# Design review: a nanobody against precorrin-2 dehydrogenase

The target is precorrin-2 dehydrogenase from Mammaliicoccus, possibly a single domain of it.

Target sequence: MYPIQLNLKGKHVVIIAGGKIAWRKFSKLKSEPCSIDVIAREFHEHFDTIQLTKHICLIQVDYQREHIAHADLIIIATNQPEK

Starting nanobody (VHH), numbered sequentially rather than by an antibody scheme: EVQLQASGGGLVQAGGSLRLSCAASGRTDDIAATAWFRQAPGKEREFVTAILLVSGSASYTDSVKGRFTISRDNAKNTVYLEMNSLKPEDTAVYYCATQEVGRILLLVNGGEYDYWGQGTQVTVSS

The two are predicted to dock like this:
Amino acid sequence: MYPIQLNLKGKHVVIIAGGKIAWRKFSKLKSEPCSIDVIAREFHEHFDTIQLTKHICLIQVDYQREHIAHADLIIIATNQPEK
Amino acid sequence: EVQLQASGGGLVQAGGSLRLSCAASGRTDDIAATAWFRQAPGKEREFVTAILLVSGSASYTDSVKGRFTISRDNAKNTVYLEMNSLKPEDTAVYYCATQEVGRILLLVNGGEYDYWGQGTQVTVSS
Repeated sequence: MYPIQLNLKGKHVVIIAGGKIAWRKFSKLKSEPCSIDVIAREFHEHFDTIQLTKHICLIQVDYQREHIAHADLIIIATNQPEK
Repeated sequence: EVQLQASGGGLVQAGGSLRLSCAASGRTDDIAATAWFRQAPGKEREFVTAILLVSGSASYTDSVKGRFTISRDNAKNTVYLEMNSLKPEDTAVYYCATQEVGRILLLVNGGEYDYWGQGTQVTVSS
């Protein structure tokens, strides 16, 4: 089976929500050559450990559809119940 | 170290349009977000819209959604606000402001903005 790798160079990623799921998704992407916006009302404390840059933004705001208008990749990381 | 010049205000009839500009100069490399705020006579300054300069992602207050569009031209260090379907309640002095890179961006909180331009008056007649 031939593995497929996601090429994110120059792409814009938006992560919706700031909880544990969002942190896991962010952690997998933070070393990629892309810009990342994390849109949430609140952020899990692990986000306090990251270095914020022009390309890594945490935005504390209520979600609006305009937040994803320019995204190349959208990750919906809202809190879903796990059993 | 950042200077902001807001321009483009004026008098317009209800239903009309205006385009505001916010030109940044000085140390512009560290700007993360640019926002527009407005203040009507006798009211507190309120958030209108903001844009993230790298991604182009925009946020809007509810009362302007669908009527106002924020955009940026990073080559000119300029942010624009296109205001359509203007209403008398949009009458205010409009201010642009910037937040620098390095912290969580609280877009609607004016106290988190590092630099402010002088205002430009928008007047919408009925």

All structures and binding outcomes described here come from computation, and none has been measured.

## 1. S57T

With S57T in CDR2, the nanobody is predicted to bind much more tightly than the starting design. Ser57 hydrogen-bonds to the backbone of target His67. Thr57 instead rests against that histidine and hydrogen-bonds to target Asp37, while binder Ser59 gains a hydrogen bond to target Gln64. Threonine keeps a hydroxyl and adds a methyl group, which probably lets it serve both an acid and a neighbouring ring. This variant becomes the baseline.

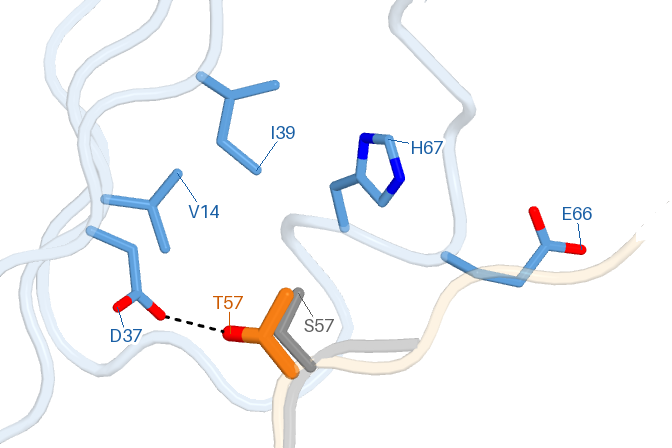
S57T near target Asp37 and His67, with the old side chain in gray, the new one in orange and target residues in blue. Only one of the repeated predictions is pictured each time, with dashes for its possible hydrogen bonds; the text counts only contacts that most of the models share.

## 2. L107Q

The CDR3 variant L107Q is predicted to bind more weakly than the baseline. Leu107 lies against target Ile59, whereas Gln107 only grazes target Gln60. Binder Ile104 and Leu106 pick up contact with Ile59, but Ile104 leaves target Phe43, and binder Leu105 loses both its Ile59 contact and its backbone hydrogen bond with Gln60. A polar amide seems a poor replacement on this hydrophobic surface, and may unsettle the loop. Leu107 stays.

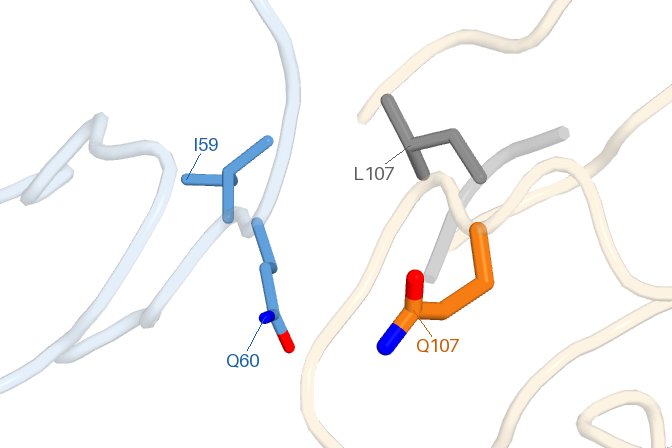
L107Q beside target Ile59 and Gln60.

## 3. D29N/L106N

Combining D29N in CDR1 with L106N in CDR3 gives a variant predicted to bind more tightly. Binder residue 29 has only marginal contact with target Lys54 in either form, and Asn106 makes less contact with target Gln60 than Leu106 does. The contacts do not explain the gain, and neither substitution can be credited alone. Both enter the baseline alongside S57T.

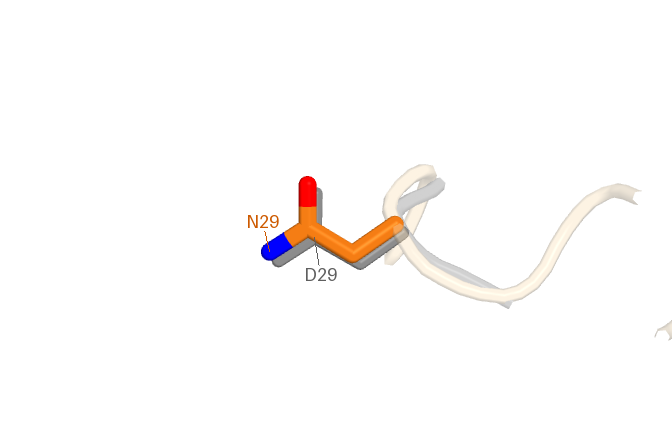
D29N, with no target residue near enough to be drawn.

## 4. I104Y

I104Y, in CDR3, weakens predicted binding. Ile104 sits against target Phe43 and Leu58. Tyrosine keeps both, reaches target Phe47 and Gln60, and hydrogen-bonds to the side chain and backbone of target Asp48. Binder Arg103 also engages Phe47 and Asp48. Elsewhere, however, binder Leu52, Val101 and Leu105 lose contact with target Asp37, Thr53 and Ile59, respectively. Accommodating the larger ring may cost more than its new contacts return, and the baseline keeps Ile104.

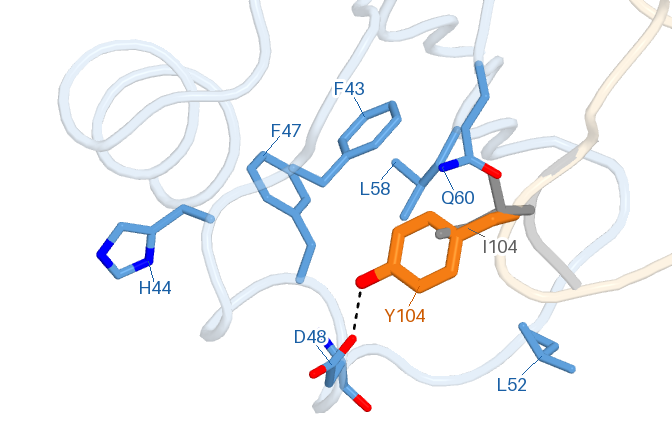
I104Y among target Phe43, Phe47, Asp48, Leu58 and Gln60.

## 5. S55K/T57V

The CDR2 pair S55K/T57V is predicted to bind far more weakly. In the baseline, Ser55 and Thr57 both hydrogen-bond to target Asp37, and they lie against target His12 and His67, respectively. The variant cannot be placed reliably on the target, so its contacts are unknown. Valine has threonine's shape without its hydroxyl, and lysine is much longer than serine. Losing both hydroxyls at Asp37 is a plausible cause, though the two effects cannot be separated. Neither substitution is kept.

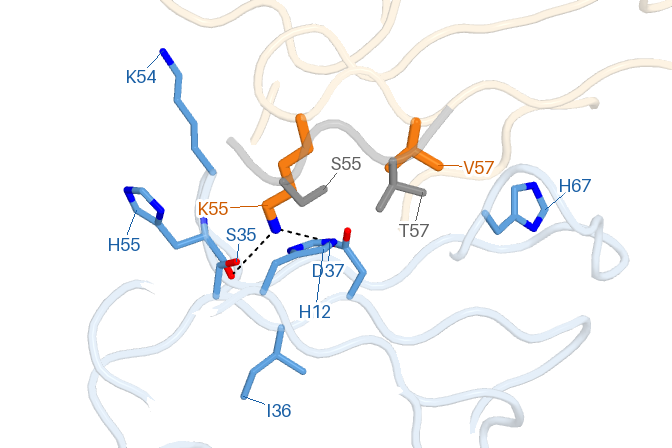
S55K/T57V with target residues including His12, Asp37 and His67.

## 6. A58T

Predicted binding is weaker with A58T in CDR2. Ala58 only brushes target Gln64, Glu66 and His67, and threonine remains just as loosely associated with the last two. In the binder, framework Lys65 trades its contact with Gln64 for a salt bridge to Glu66, and Leu52 loses target Asp37. The branched side chain may shift its neighbours without gaining a firm contact of its own. Ala58 is retained.

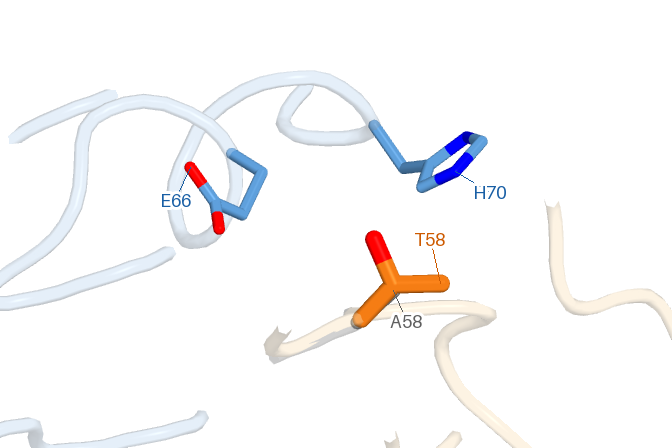
A58T near target Glu66 and His70.

## 7. R103F

The nanobody carrying R103F in CDR3 is predicted to bind much more weakly. Arg103 makes only glancing contact with target Leu52, and phenylalanine does little more, skimming target Leu52 and Leu58. These contacts do not account for so large a loss. The position may suit a flexible, charged side chain better than an aromatic ring with little to bury itself against. The baseline is unchanged.

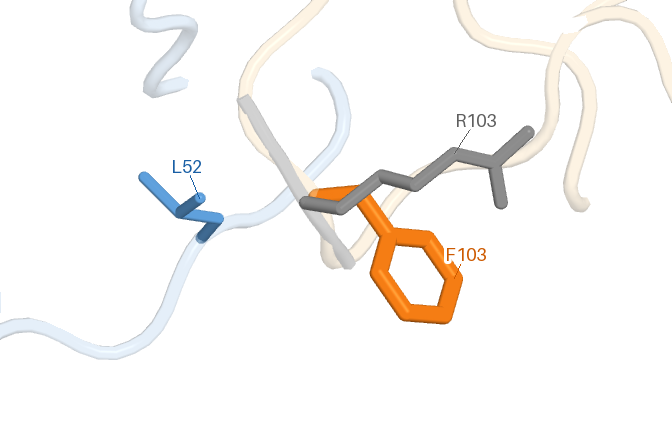
R103F beside target Leu52.

## 8. S59W/G102T

S59W in CDR2 together with G102T in CDR3 brings a large drop in predicted binding. Ser59 hydrogen-bonds to target Gln64 and His67; tryptophan gives up those bonds to spread over target Ile39, Ile59, Val61 and Glu66. Binder residue 102 hardly meets target Leu52 in either form.

Other contacts rearrange: binder Val101 and Ile104 gain some, while binder Leu52, Tyr60 and Leu105 lose some. The lost hydrogen bonds or a more restricted CDR3 backbone could each contribute. Both substitutions are dropped.

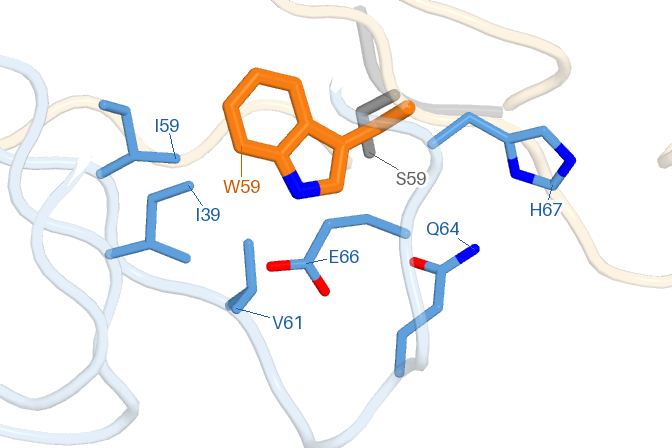
S59W among target Ile39, Ile59, Val61, Gln64, Glu66 and His67.

## 9. S59L

S59L, alone in CDR2, is predicted to bind more weakly. Leucine leans on target Glu66 but cannot form serine's side-chain hydrogen bonds to target Gln64 and His67. Binder Tyr60 also loses its backbone bond to Gln64, and binder Thr57 its contact with His67. New hydrogen bonds from binder Ala58 to target Ala69, and from binder Lys65 to His67, apparently do not compensate. As with tryptophan, the result suggests that a small hydroxyl suits this site better than hydrophobic bulk. Ser59 stays.

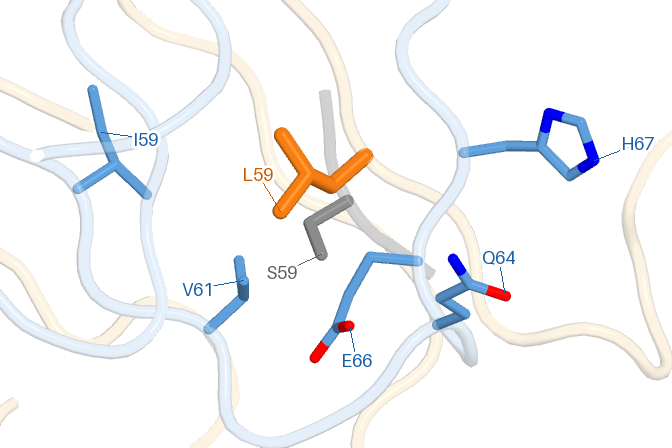
S59L near target Gln64, Glu66 and His67.

## 10. N29D/R103K

Pairing the CDR1 reversion N29D with R103K in CDR3 leaves predicted binding about the same. Binder residues 29 and 103 remain at the fringe of target Lys54 and Leu52, respectively, and the binder's own Leu52 loses contact with target Cys57. Unless the effects cancel, lysine can stand in for arginine and the choice at 29 matters little. That hints at L106N as the useful part of variant 3, without isolating it. The baseline keeps Asn29 and Arg103.

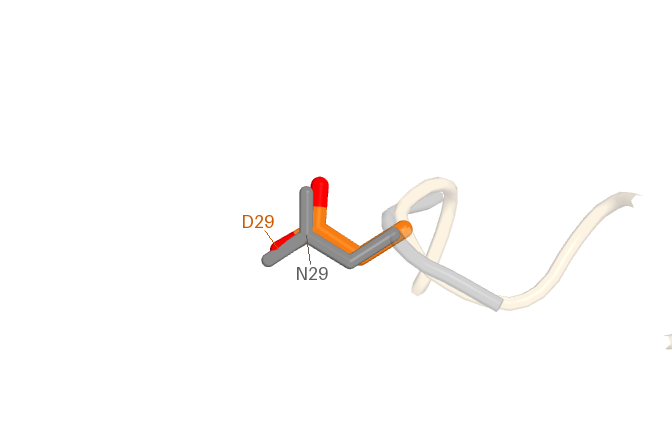
N29D, with no target residue within drawing range.

## 11. G102S

With G102S in CDR3, the design is predicted to bind more weakly. Serine, like glycine, scarcely reaches target Leu52. Binder Arg103 gains contact with target Asp48, while binder Leu52, Val101 and Leu105 lose the same contacts as in variant 4. Glycine may allow a loop conformation that a side chain disfavors, which would also fit the variant containing G102T. Gly102 is retained.

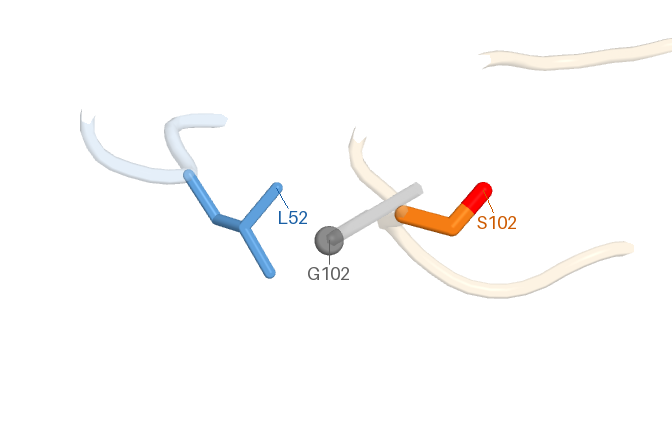
G102S next to target Leu52.

## 12. T57G

The CDR2 substitution T57G weakens predicted binding. Threonine's hydrogen bond to target Asp37 and its contact with target His67 both disappear, leaving glycine only faintly in touch with target His70. Binder Leu52 also loses target Cys57. This supports the reading of variant 1, in which the position benefits from a hydroxyl combined with a little bulk. Thr57 stays.

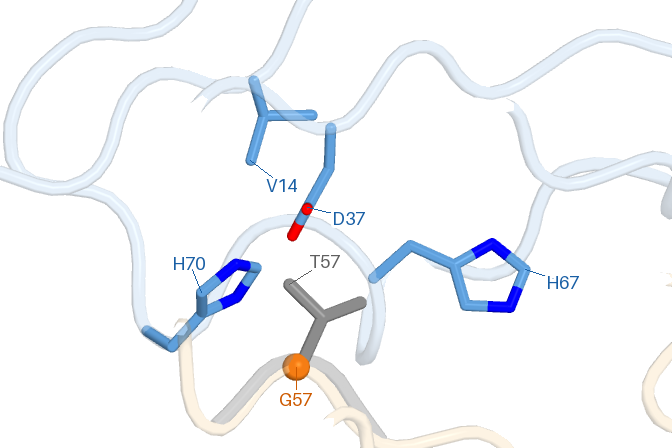
T57G with target Val14, Asp37, His67 and His70.

## 13. S55N

S55N, also in CDR2, is predicted to bind far more weakly. Asparagine still hydrogen-bonds to target Asp37 but lacks serine's contact with target His12. Binder Leu52 loses Asp37, and binder Val101 comes away from target Thr53 and Lys54. A bond to Asp37 thus appears insufficient. The site probably needs a small side chain, consistent with the variant containing S55K. The baseline keeps Ser55.

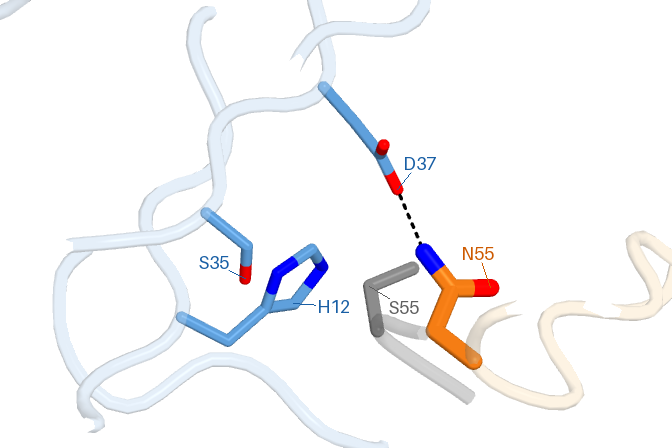
S55N beside target His12, Ser35 and Asp37.

## 14. L52I

The CDR2 variant L52I is predicted to bind more tightly. Binder Leu52 contacts target Asp37, Cys57 and Ile59, whereas isoleucine keeps only Ile59, and binder Leu105 loses its own contact with that residue. The contacts alone do not explain the improvement. Isoleucine branches closer to the backbone and may steady the start of CDR2 or fit with less strain. L52I joins S57T and D29N/L106N in the baseline.

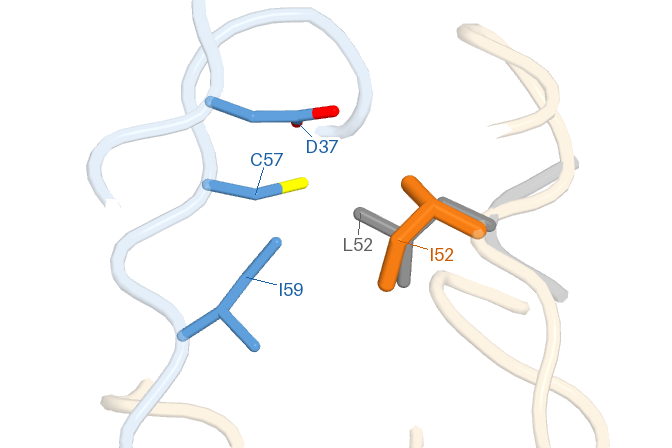
L52I near target Asp37, Cys57 and Ile59.

## 15. V54R

Introducing V54R into CDR2 makes predicted binding much weaker. Val54 nestles against target Lys54 and His55. Arginine keeps the His55 contact and adds hydrogen bonds to that residue and to the Lys54 backbone, while binder Val101 loses target Thr53. A long, positively charged side chain next to a lysine may pay more in repulsion and lost hydration than those bonds recover. Val54 is retained.

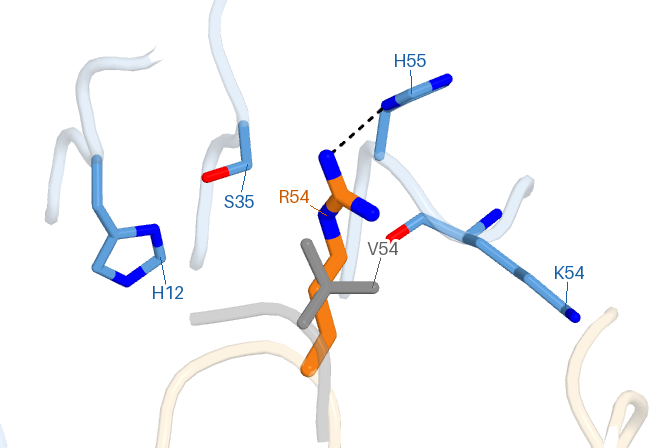
V54R with target His12, Ser35, Lys54 and His55.

## 16. A58S/I104Y

A58S in CDR2 and I104Y in CDR3 yield a variant predicted to bind more weakly. Ser58, like alanine, only skirts target Gln64, Glu66 and His67. Tyr104 again extends beyond target Phe43 and Leu58 to Phe47, Asp48 and Gln60. Binder Thr57 gains a hydrogen bond to target His12, and binder Arg103 bonds to the Phe47 and Asp48 backbone, while binder Val101 loses target Thr53. This pair alone cannot show which substitution is responsible, and neither is carried forward.

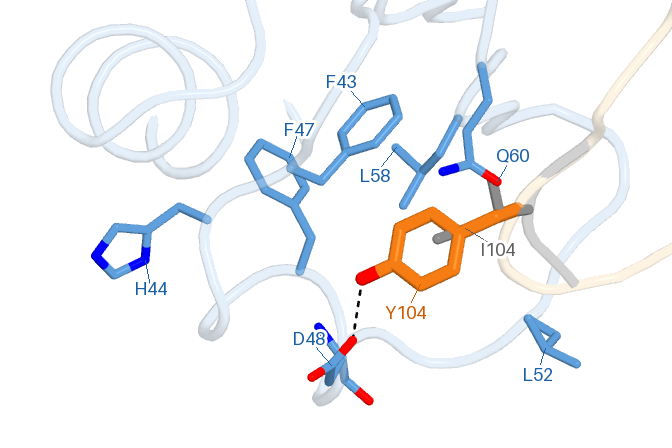
I104Y with target residues including Phe43, Phe47, Asp48 and Leu58.

## 17. I104Y

On its own in the Ile52 baseline, the CDR3 substitution I104Y is again predicted to bind more weakly. Tyrosine makes the same expanded contacts around target Phe43 and Asp48, and binder Thr57 and Arg103 gain the same bonds as in variant 16. This time binder Ser59 loses its hydrogen bond to target Gln64. Every Tyr104 variant gives up a contact elsewhere, which suggests that the ring disturbs the wider fit. Ile104 stays.

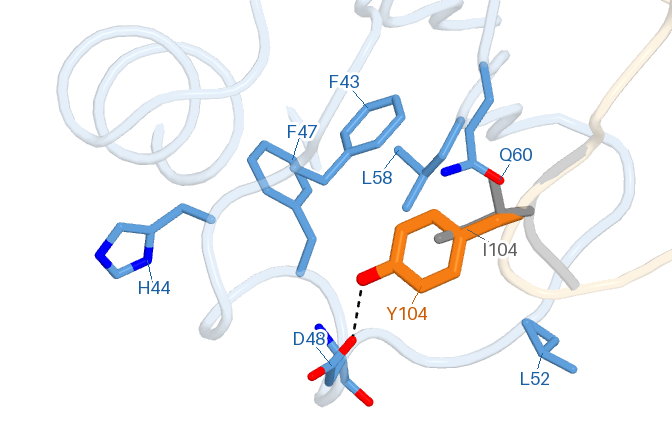
I104Y surrounded by target Phe43, Phe47, Asp48, Leu58 and Gln60.

## The final design and what the target favors

The best design is variant 14, which carries D29N/L52I/S57T/L106N. It is predicted to bind much more tightly than the starting nanobody, and its interface is modelled with confidence.

Final sequence: EVQLQASGGGLVQAGGSLRLSCAASGRTNDIAATAWFRQAPGKEREFVTAIILVSGTASYTDSVKGRFTISRDNAKNTVYLEMNSLKPEDTAVYYCATQEVGRILNLVNGGEYDYWGQGTQVTVSS

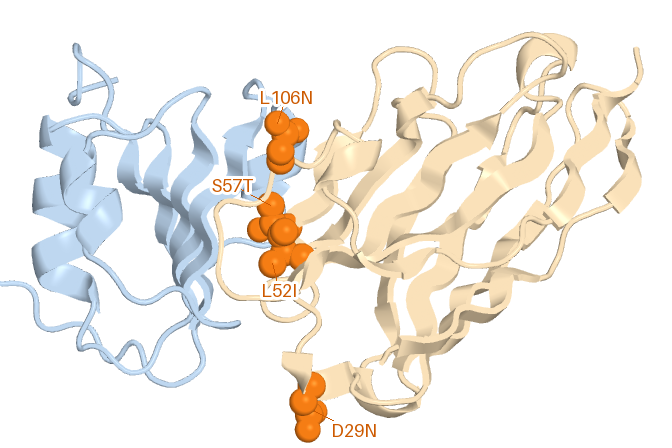
The whole final complex, with the target in pale blue, the binder in pale orange and side chains that differ from the start as orange spheres.

In CDR2, the predictions favor small hydroxyl-bearing side chains. Binder Ser55 and Thr57 share target Asp37 while resting against target His12 and His67, respectively, and binder Ser59 hydrogen-bonds to target Gln64 and His67. Framework Tyr60 and Lys65 extend this patch along target Gln64 and Glu66.

Elsewhere, the predictions favor aliphatic side chains. Binder Ile52 and Leu107 cover target Ile59, binder Val54 and Val101 meet the target loop from Thr53 to His55, and binder Ile104 fits against target Phe43 and Leu58. Binder Leu105 contacts target Cys57 and pairs its backbone with target Leu58 and Gln60. At the binder's periphery, the favored residues are alanine at 58, glycine at 102, a positive charge at 103 and possibly asparagine at 106.

The predictions argue against enlarging binder Ser55, making position 59 hydrophobic or stripping the side chain from 57. They also disfavor arginine at 54, glutamine at 107 and the aromatic rings tried at 103 and 104. Extra contacts are an unreliable guide on this target, where modest changes in side-chain shape improve predicted binding and large additions weaken it.